# Substitutions in a minibinder against an MmcQ/YjbR family DNA-binding protein

The target was a bacterial MmcQ/YjbR family DNA-binding protein.

Target sequence: MEKQTLIAHCLTYPNAVEDYPFADNDLTIMRHPSGGKWFACIMHLQGKLCINLKCDPVRSEFLRRTYKGVYPAWHMNKEHWNTVEVNSVPKGELFAMIAHSFELTAPKIPKAKPMRKTEK

Starting binder sequence: MRLLTLEELRELWRRHGARAVARYARALAREHAGGGVSDEDLRERMSALVEVGVEHGSEELPEALFQIAQVDPVARRAAKEEYMRPR

Backbone model:
């Protein structure tokens, strides 16, 4: 899978945006809008296309034991993020991992007291 | 400007949180832009700042470091090298 195809897939998620923290194409961040959380970090590591994804700790352990190309991400909170070598897992599994990360990082529907309501 | 060691940055985080470390990083970048911090000192401090960010997983510090990297080429190179270093 090519990097641009992977980015295009990530952009199909609701309101997803791409960001380039080093001002070049070496690291692409996929994030929720309005300063929202990152749900994917896309880069090449040692020539391999990789994506860092958030994951439940129990599912992470299963994925890391199942796929040699899935391992703890050292740049992120290590308990909840994996690095995935994109071409080392089936596409269906990769897309499920991306969807899971997107859901885990999505803004929660507010249950807090109404603190401001601009327009109703 | 005082150049903090890695352990001092860890202590700053423990006592005052991610925003305090992010403020230090921005101040460091301003001093570099003004000539008060050498390229070598900035490089070493950026590497330490990335390490602290990796240890804690905060969004505030990586956001500050990425903003600095967009405008300061020395900081950009150091942060990118440390952030993308194979482990």
């Amino acid at each position: 899978m090519e990097k641009q195809t992977l980015i295009a897939h990530c952009l199909t998620y609701p309101n997803a945006v791409e960001d380039y923290p080093f001002a070049d194409n070496d690291l692409t961040i996929m994030r929720h809008p309005s300063g929202g959380k990152w749900f994917a970090c896309i880069m090449h590591l040692q020539g391999k296309l990789c994506i860092n994804l958030k994951c439940d700790p129990v599912r992470s352990e299963f994925l890391r034991r199942t796929y040699k190309g899935v391992y703890p991400a050292w740049h992120m909170n290590k308990e909840h993020w994996n690095t995935v070598e994109v071409n080392s897992v089936p596409k269906g599994e990769l897309f499920a991992m991306i969807a899971h990360s997107f859901e885990l990082t999505a803004p929660k529907i507010p249950k807090a007291k109404p603190m401001r309501k601009t327009e109703k | 400007m005082r150049l903090l060691t890695l352990e001092e940055l860890r202590e700053l985080w423990r006592r005052h949180g991610a925003r305090a470390v992010a403020r230090y990083a921005r101040a460091l970048a301003r001093e570099h832009a003004g000539g008060g911090v050498s390229d070598e000192d900035l490089r070493e401090r950026m590497s330490a700042l990335v390490e602290v960010g990796v240890e804690h997983g905060s969004e505030e510090l990586p956001e500050a470091l990425f903003q600095i990297a967009q405008v300061d080429p020395v900081a950009r190179r150091a942060a990118k090298e440390e952030y993308m270093r194979p482990r």

All structures and outcomes described here were computed predictions, and no affinity was measured.

## 1. R85M

Binding after R85M was predicted to be far weaker than for the starting design, which remained the baseline. Binder R85 lay in a loop and made no consistent contact with the target, yet with methionine there the complex could not be modelled reliably. The contacts did not explain this loss.

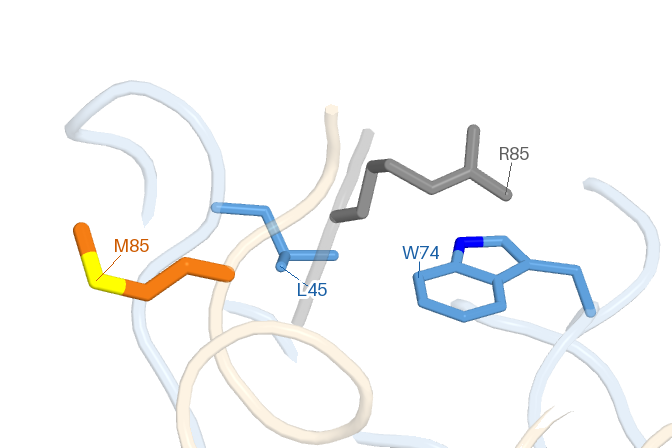
R85M overlaid on the earlier design's pose near target L45 and W74, with the old side chain gray, the new one orange and target residues blue. In every panel, a dashed line is a polar contact in that particular model; the text counts only contacts that most of the models share.

## 2. R87Y

Under R87Y, the modelled interface became much weaker, and the substitution was dropped. R87, the binder's last residue, had rested against target W74, whereas the tyrosine variant had no well-defined binding mode. Arginine can lie favorably against an aromatic ring, and the starting design may have depended on that contact.

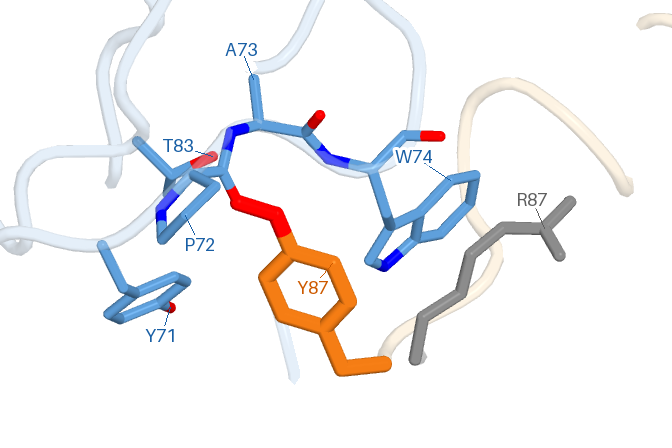
R87Y beside target Y71, P72, A73, W74 and T83.

## 3. V54S

The prediction for V54S was that binding held roughly steady. V54, in binder helix 3, had only grazed target W74, H75, M76 and K78. Serine formed a hydrogen bond to target H75, while binder Y83 lost its packing against target L27. The gain and loss may have offset each other, and the baseline kept valine.

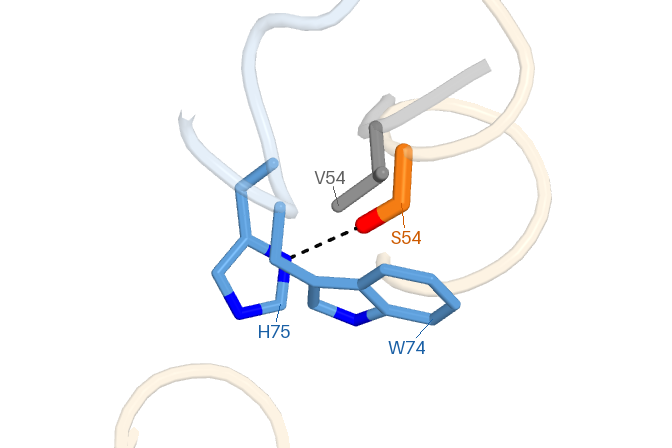
V54S with target W74 and H75.

## 4. Q70K

Introducing Q70K into the binder increased its predicted affinity, and this variant became the baseline. Q70, in binder helix 4, had hydrogen-bonded to the backbone of target Y20. Lysine instead formed a salt bridge with target D19 and packed against P21, and binder E63 gained a hydrogen bond to target W38. Lysine's long aliphatic stem and charged tip probably suited the neighboring proline and aspartate well enough to outweigh the like charge of nearby target R31.

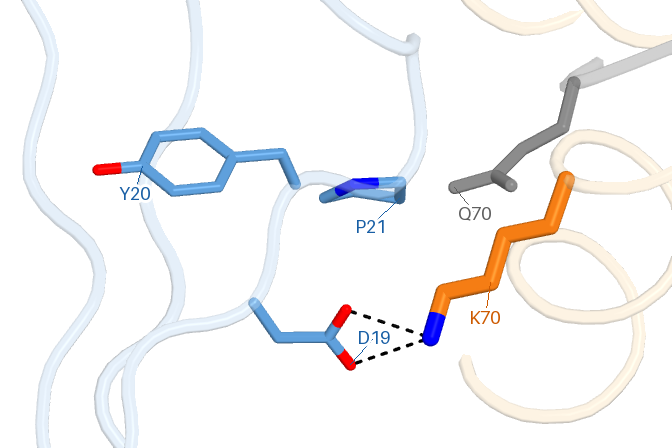
Q70K next to target D19, Y20 and P21.

## 5. K70V, R76L and R85Y

When K70V, R76L and R85Y were put into the binder, computed affinity fell sharply, and none was kept. In the baseline, binder K70 engaged target D19 and P21, binder R76 in helix 5 lay against target F22 and A23, and binder R85 brushed target H75. The variant could not be placed on the target with confidence. Loss of the salt bridge at position 70 was a plausible cause, but the substitutions' effects could not be separated.

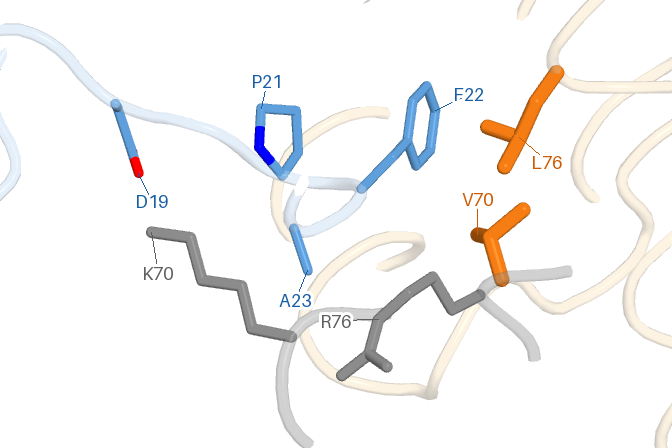
K70V and R76L overlaid on the earlier design's pose, with target D19, P21, F22 and A23.

## 6. E59D

Predicted binding after E59D was about the same, so the baseline was retained. Both glutamate and aspartate at this position in binder helix 4 made only marginal contact with target W81. Shortening a peripheral side chain while preserving its charge apparently mattered little.

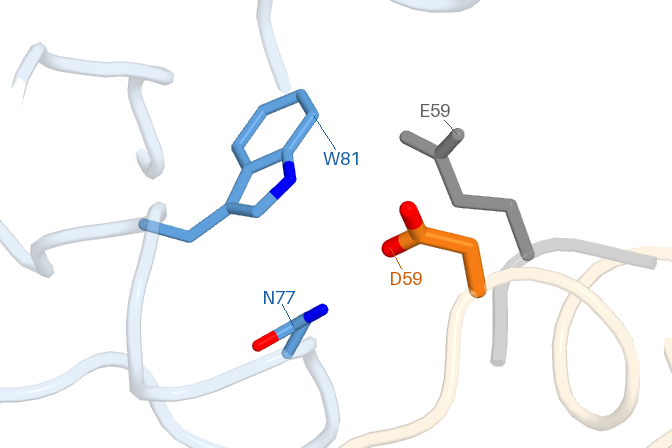
E59D near target N77 and W81.

## 7. M84K

Under M84K, the computed interface became far weaker, and methionine stayed. In the baseline, M84 in binder helix 5 packed against target F22 and D26. Although lysine might in principle have paired with that aspartate, no dependable complex emerged. The site probably favored a flexible, nonpolar side chain against the phenylalanine ring.

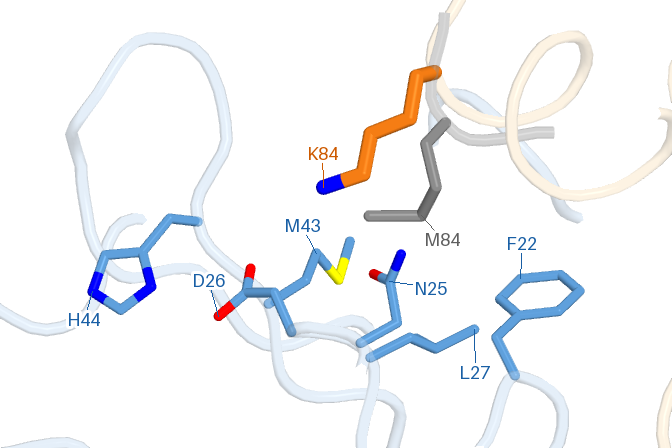
M84K among target F22, D26, L27 and M43.

## 8. E63S, Q67R and A69F

For E63S, Q67R and A69F together, the result was a severe deterioration in predicted binding, and the set was discarded. All lay in binder helix 4. E63 had formed a salt bridge with target R31 and a hydrogen bond to target W38, Q67 had skimmed target R31, and A69 had packed against target F22. The variant's position on the target was uncertain. Removing an acid while adding a positive charge near R31 may have been unfavorable, as may crowding F22 with a bulky ring.

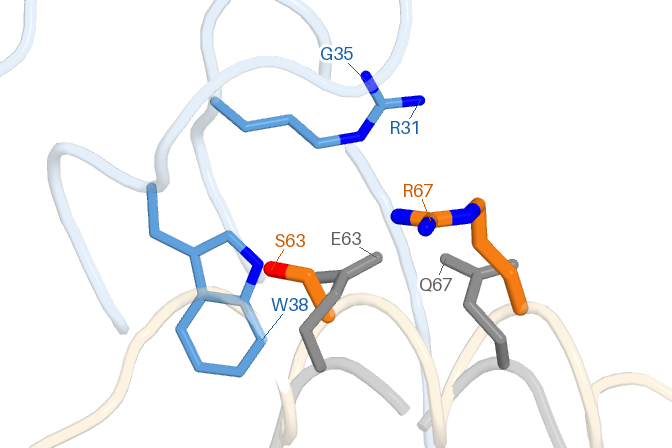
E63S and Q67R with target R31, G35 and W38.

## 9. K70I

Introducing K70I greatly decreased the binder's predicted affinity, so lysine was retained. Binder K70 had paired with target D19 and lain against P21, and the isoleucine variant gave no reliable arrangement. Isoleucine can form neither lysine's salt bridge nor the original glutamine's side-chain hydrogen bond, which suggested that this position needed a polar tip on a long side chain.

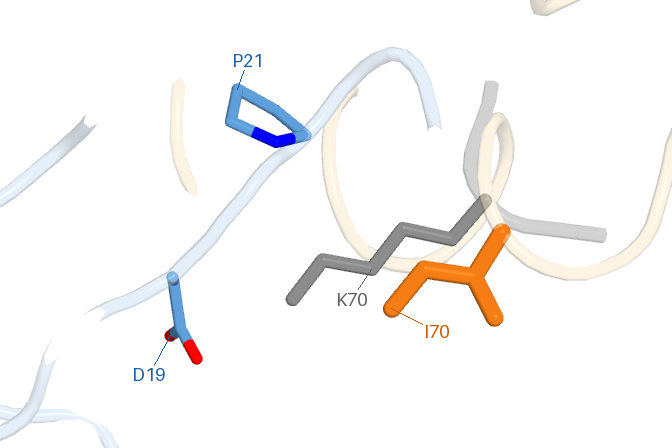
K70I beside target D19 and P21.

## 10. F66Y, K70S and P86K

With F66Y, K70S and P86K in the binder, modelled affinity fell steeply, and the baseline stood. F66, in binder helix 4, had nestled among target P21, F22, L27, I29 and W38, while binder loop residue P86 had only grazed target W74. No clear binding mode was found for the variant. Tyrosine may have forced a hydroxyl into a nonpolar pocket, and serine could not preserve the salt bridge from binder K70 to target D19, but neither effect was isolated.

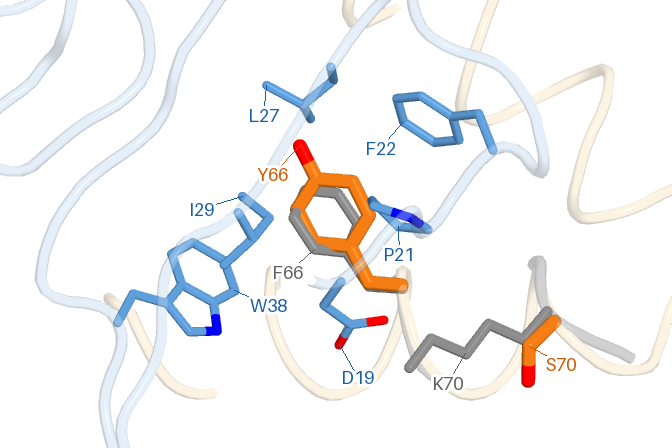
F66Y and K70S overlaid on the earlier design's pose, with target D19, P21, F22, L27, I29 and W38.

## 11. G57N, E63D and R76M

Binding after G57N, E63D and R76M was computed to be much weaker, and none was carried forward. Binder G57, in a loop, had lightly touched target M76 and N77. Binder E63 had bonded to target R31 and W38, and binder R76 had packed against target F22 and A23. The new complex was too uncertain to inspect. Aspartate may have been too short to maintain glutamate's bonds, although losing glycine's flexibility or arginine's contacts could also have contributed.

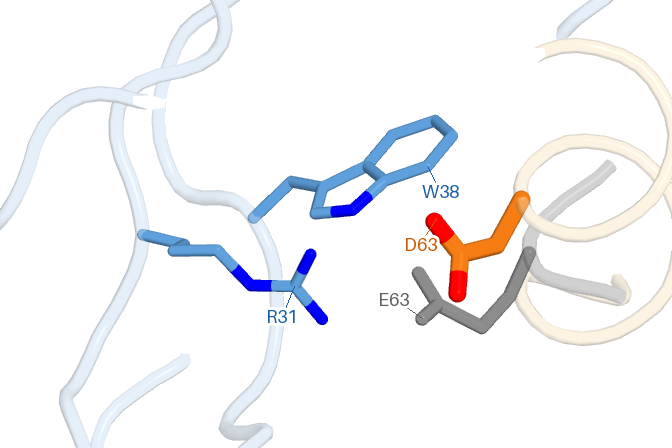
E63D next to target R31 and W38.

## 12. Q67W, A79F and Y83S

Under Q67W, A79F and Y83S, the predicted interface became far weaker, leaving the baseline unchanged. Y83, in binder helix 5, had packed against target F22, L27 and H75, with a backbone hydrogen bond to H75. Binder Q67 and A79 had scarcely reached target R31 and F22, respectively. The variant had no convincing placement. Serine probably could not replace tyrosine's broad packing surface, and the large rings added at the other positions may also have interfered.

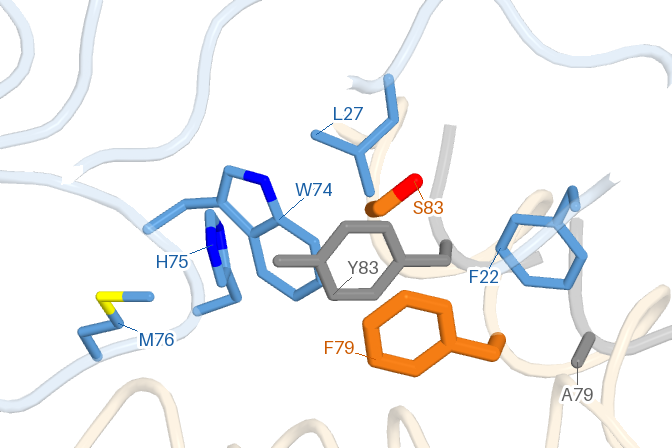
Y83S and A79F with target F22, L27, W74, H75 and M76.

## 13. M84H

The prediction for M84H was that binding deteriorated greatly, and the substitution was rejected. Binder M84 had rested on target F22 and D26, but contacts for histidine could not be assigned reliably. Histidine, like the lysine tried earlier, is more polar than methionine, so both results were consistent with a preference for nonpolar packing here.

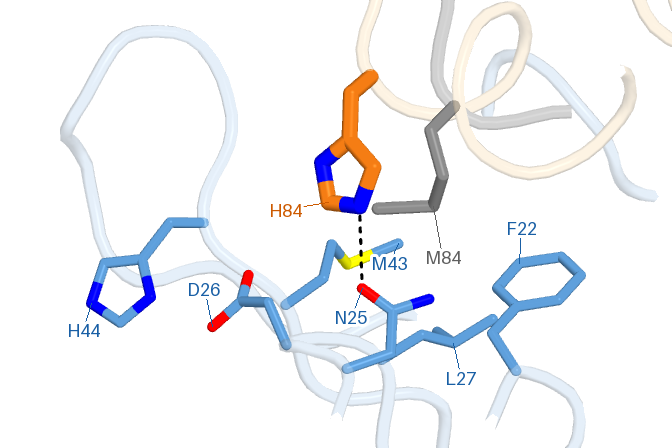
M84H near target F22, D26, L27 and M43.

## 14. K80L

Introducing K80L sharply decreased computed affinity, and the baseline kept lysine. K80, in binder helix 5, had packed against target F22 and D26 and formed salt bridges with D24 and D26. The leucine variant lacked a well-defined bound structure. Leucine offers nonpolar surface but no charge, so pairing with this acidic target loop was probably important.

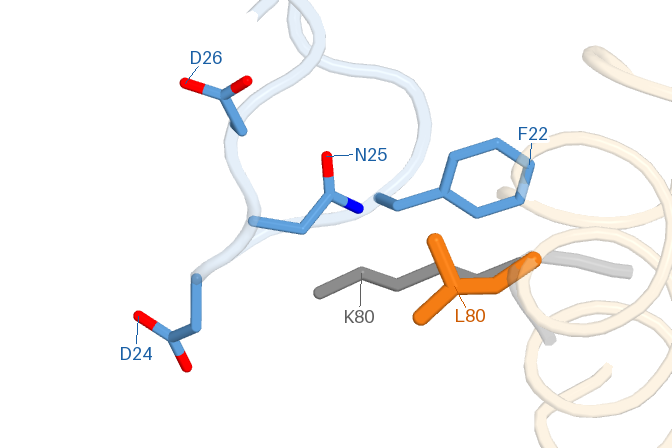
K80L beside target F22, D24, N25 and D26.

## 15. P62Y

When P62Y was put into the binder, predicted affinity rose, and the substitution joined Q70K in the baseline. P62, in binder helix 4, had packed only against target W38. Tyrosine kept that contact, extended to target H75 and M76, and hydrogen-bonded to the H75 backbone. The larger aromatic side chain appeared to fill space between target loops that proline could not span.

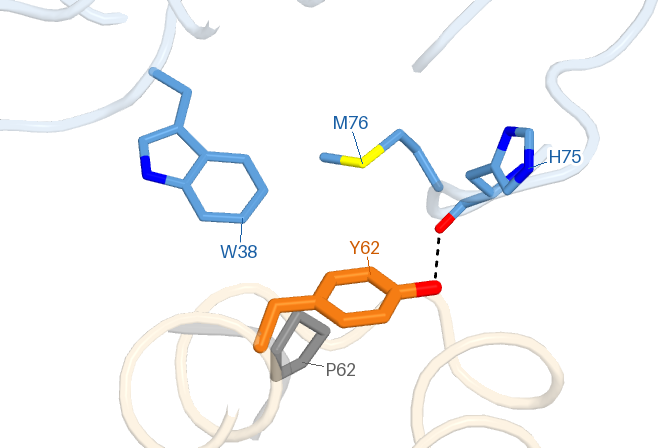
P62Y with target W38, H75 and M76.

## 16. R87Y

Binding after R87Y was predicted to be about the same as for the new baseline, which kept arginine. Binder R87 now only brushed target W74 and H75. Tyrosine packed against target M43, L45 and H75 and hydrogen-bonded to H75, and binder P86 also gained contact with that histidine. These additions brought no clear benefit. The contrast with variant 2 suggested that Q70K and P62Y had left the interface less dependent on the terminal arginine.

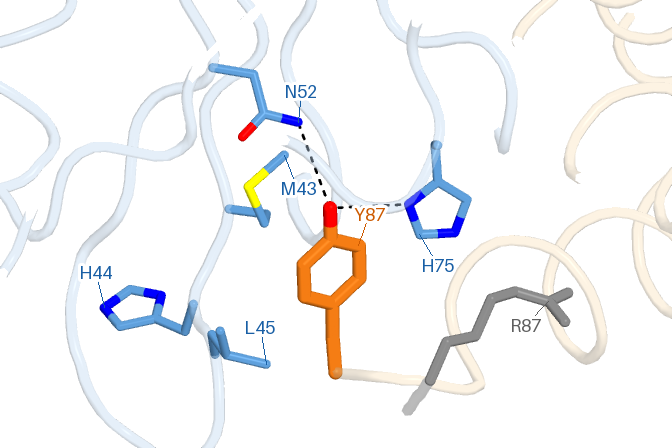
R87Y with the old binder overlaid on the new pose, near target M43, H44, L45, N52 and H75.

## 17. F66Y, K70N and R87K

Under F66Y, K70N and R87K, the modelled interface became much weaker, and the set was dropped. Binder F66 had occupied the nonpolar patch around target F22 and W38, binder K70 had engaged target D19 and P21, and binder R87 had been peripheral. No trustworthy complex was obtained. As in variant 10, an added hydroxyl at position 66 coincided with a lost charge at position 70, so neither could be blamed alone.

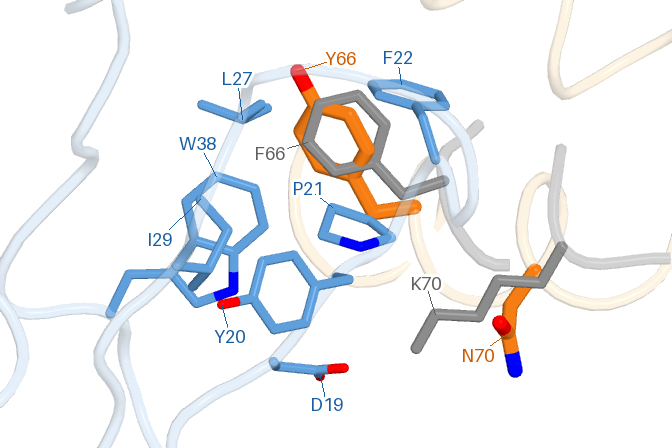
F66Y and K70N among target D19, Y20, P21, F22, L27, I29 and W38.

## 18. V54I, H56R and Y62F

For V54I, H56R and Y62F together, the result was improved predicted binding, and all were kept. In binder helix 3, I54 packed against target H75, which valine had only grazed, while R56 made no consistent contact where histidine had skimmed target N77. Binder F62 still lay against target W38 but gave up tyrosine's contacts with H75 and M76, including the hydrogen bond. Target W74 gained packing from binder Y83 and lost it from P86. Isoleucine may have compensated at H75, although no substitution could be credited individually.

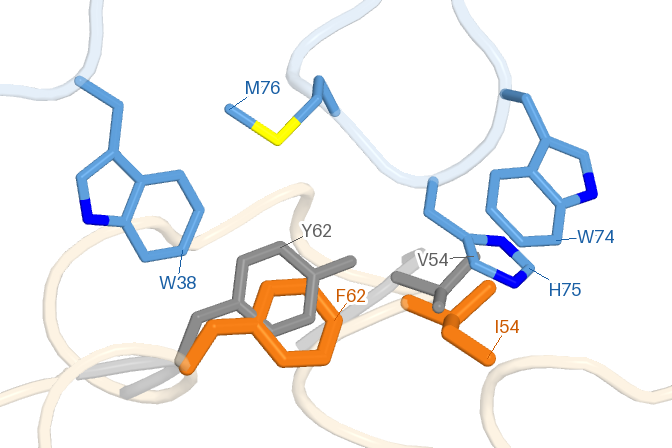
Y62F and V54I with target W38, W74, H75 and M76.

## Final design and target preferences

The best design was variant 18, which carried V54I, H56R, P62F and Q70K relative to the start. It ranked far above the starting design, and its interface was predicted with confidence.

Final binder sequence: MRLLTLEELRELWRRHGARAVARYARALAREHAGGGVSDEDLRERMSALVEVGIERGSEELFEALFQIAKVDPVARRAAKEEYMRPR

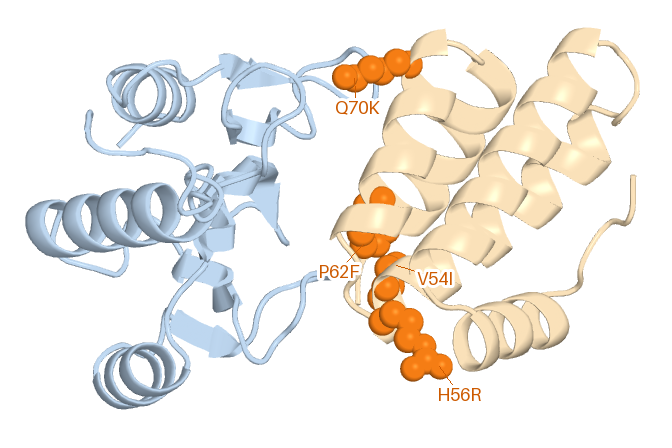
The whole final complex, with the target pale blue, the binder pale orange and side chains that differ from the start as orange spheres.

The predictions favored a nonpolar core on binder helices 4 and 5. Binder F66 sat among target P21, F22, L27, I29 and W38, binder Y83 linked target F22 and L27 to W74 and H75, and binder M84 and the long side chain of R76 added packing on target F22. The better designs also placed an aromatic ring at position 62 against target W38, accompanied in the best by isoleucine at 54 against target H75.

Around this core, the predictions favored long side chains of complementary charge: glutamate at binder position 63 for target R31, lysine at 70 for target D19, and lysine at 80 for target D24 and D26.

Single substitutions argued against making position 70 or 80 nonpolar, or placing a charged or polar residue at 84. Changes at 63, 66, 76 and 83 fared poorly only in combinations, so the case for preserving each was less direct. The binder's tail also called for caution, because extra contacts there did not clearly improve predicted binding, while R85M and R87Y each greatly weakened it in the starting design.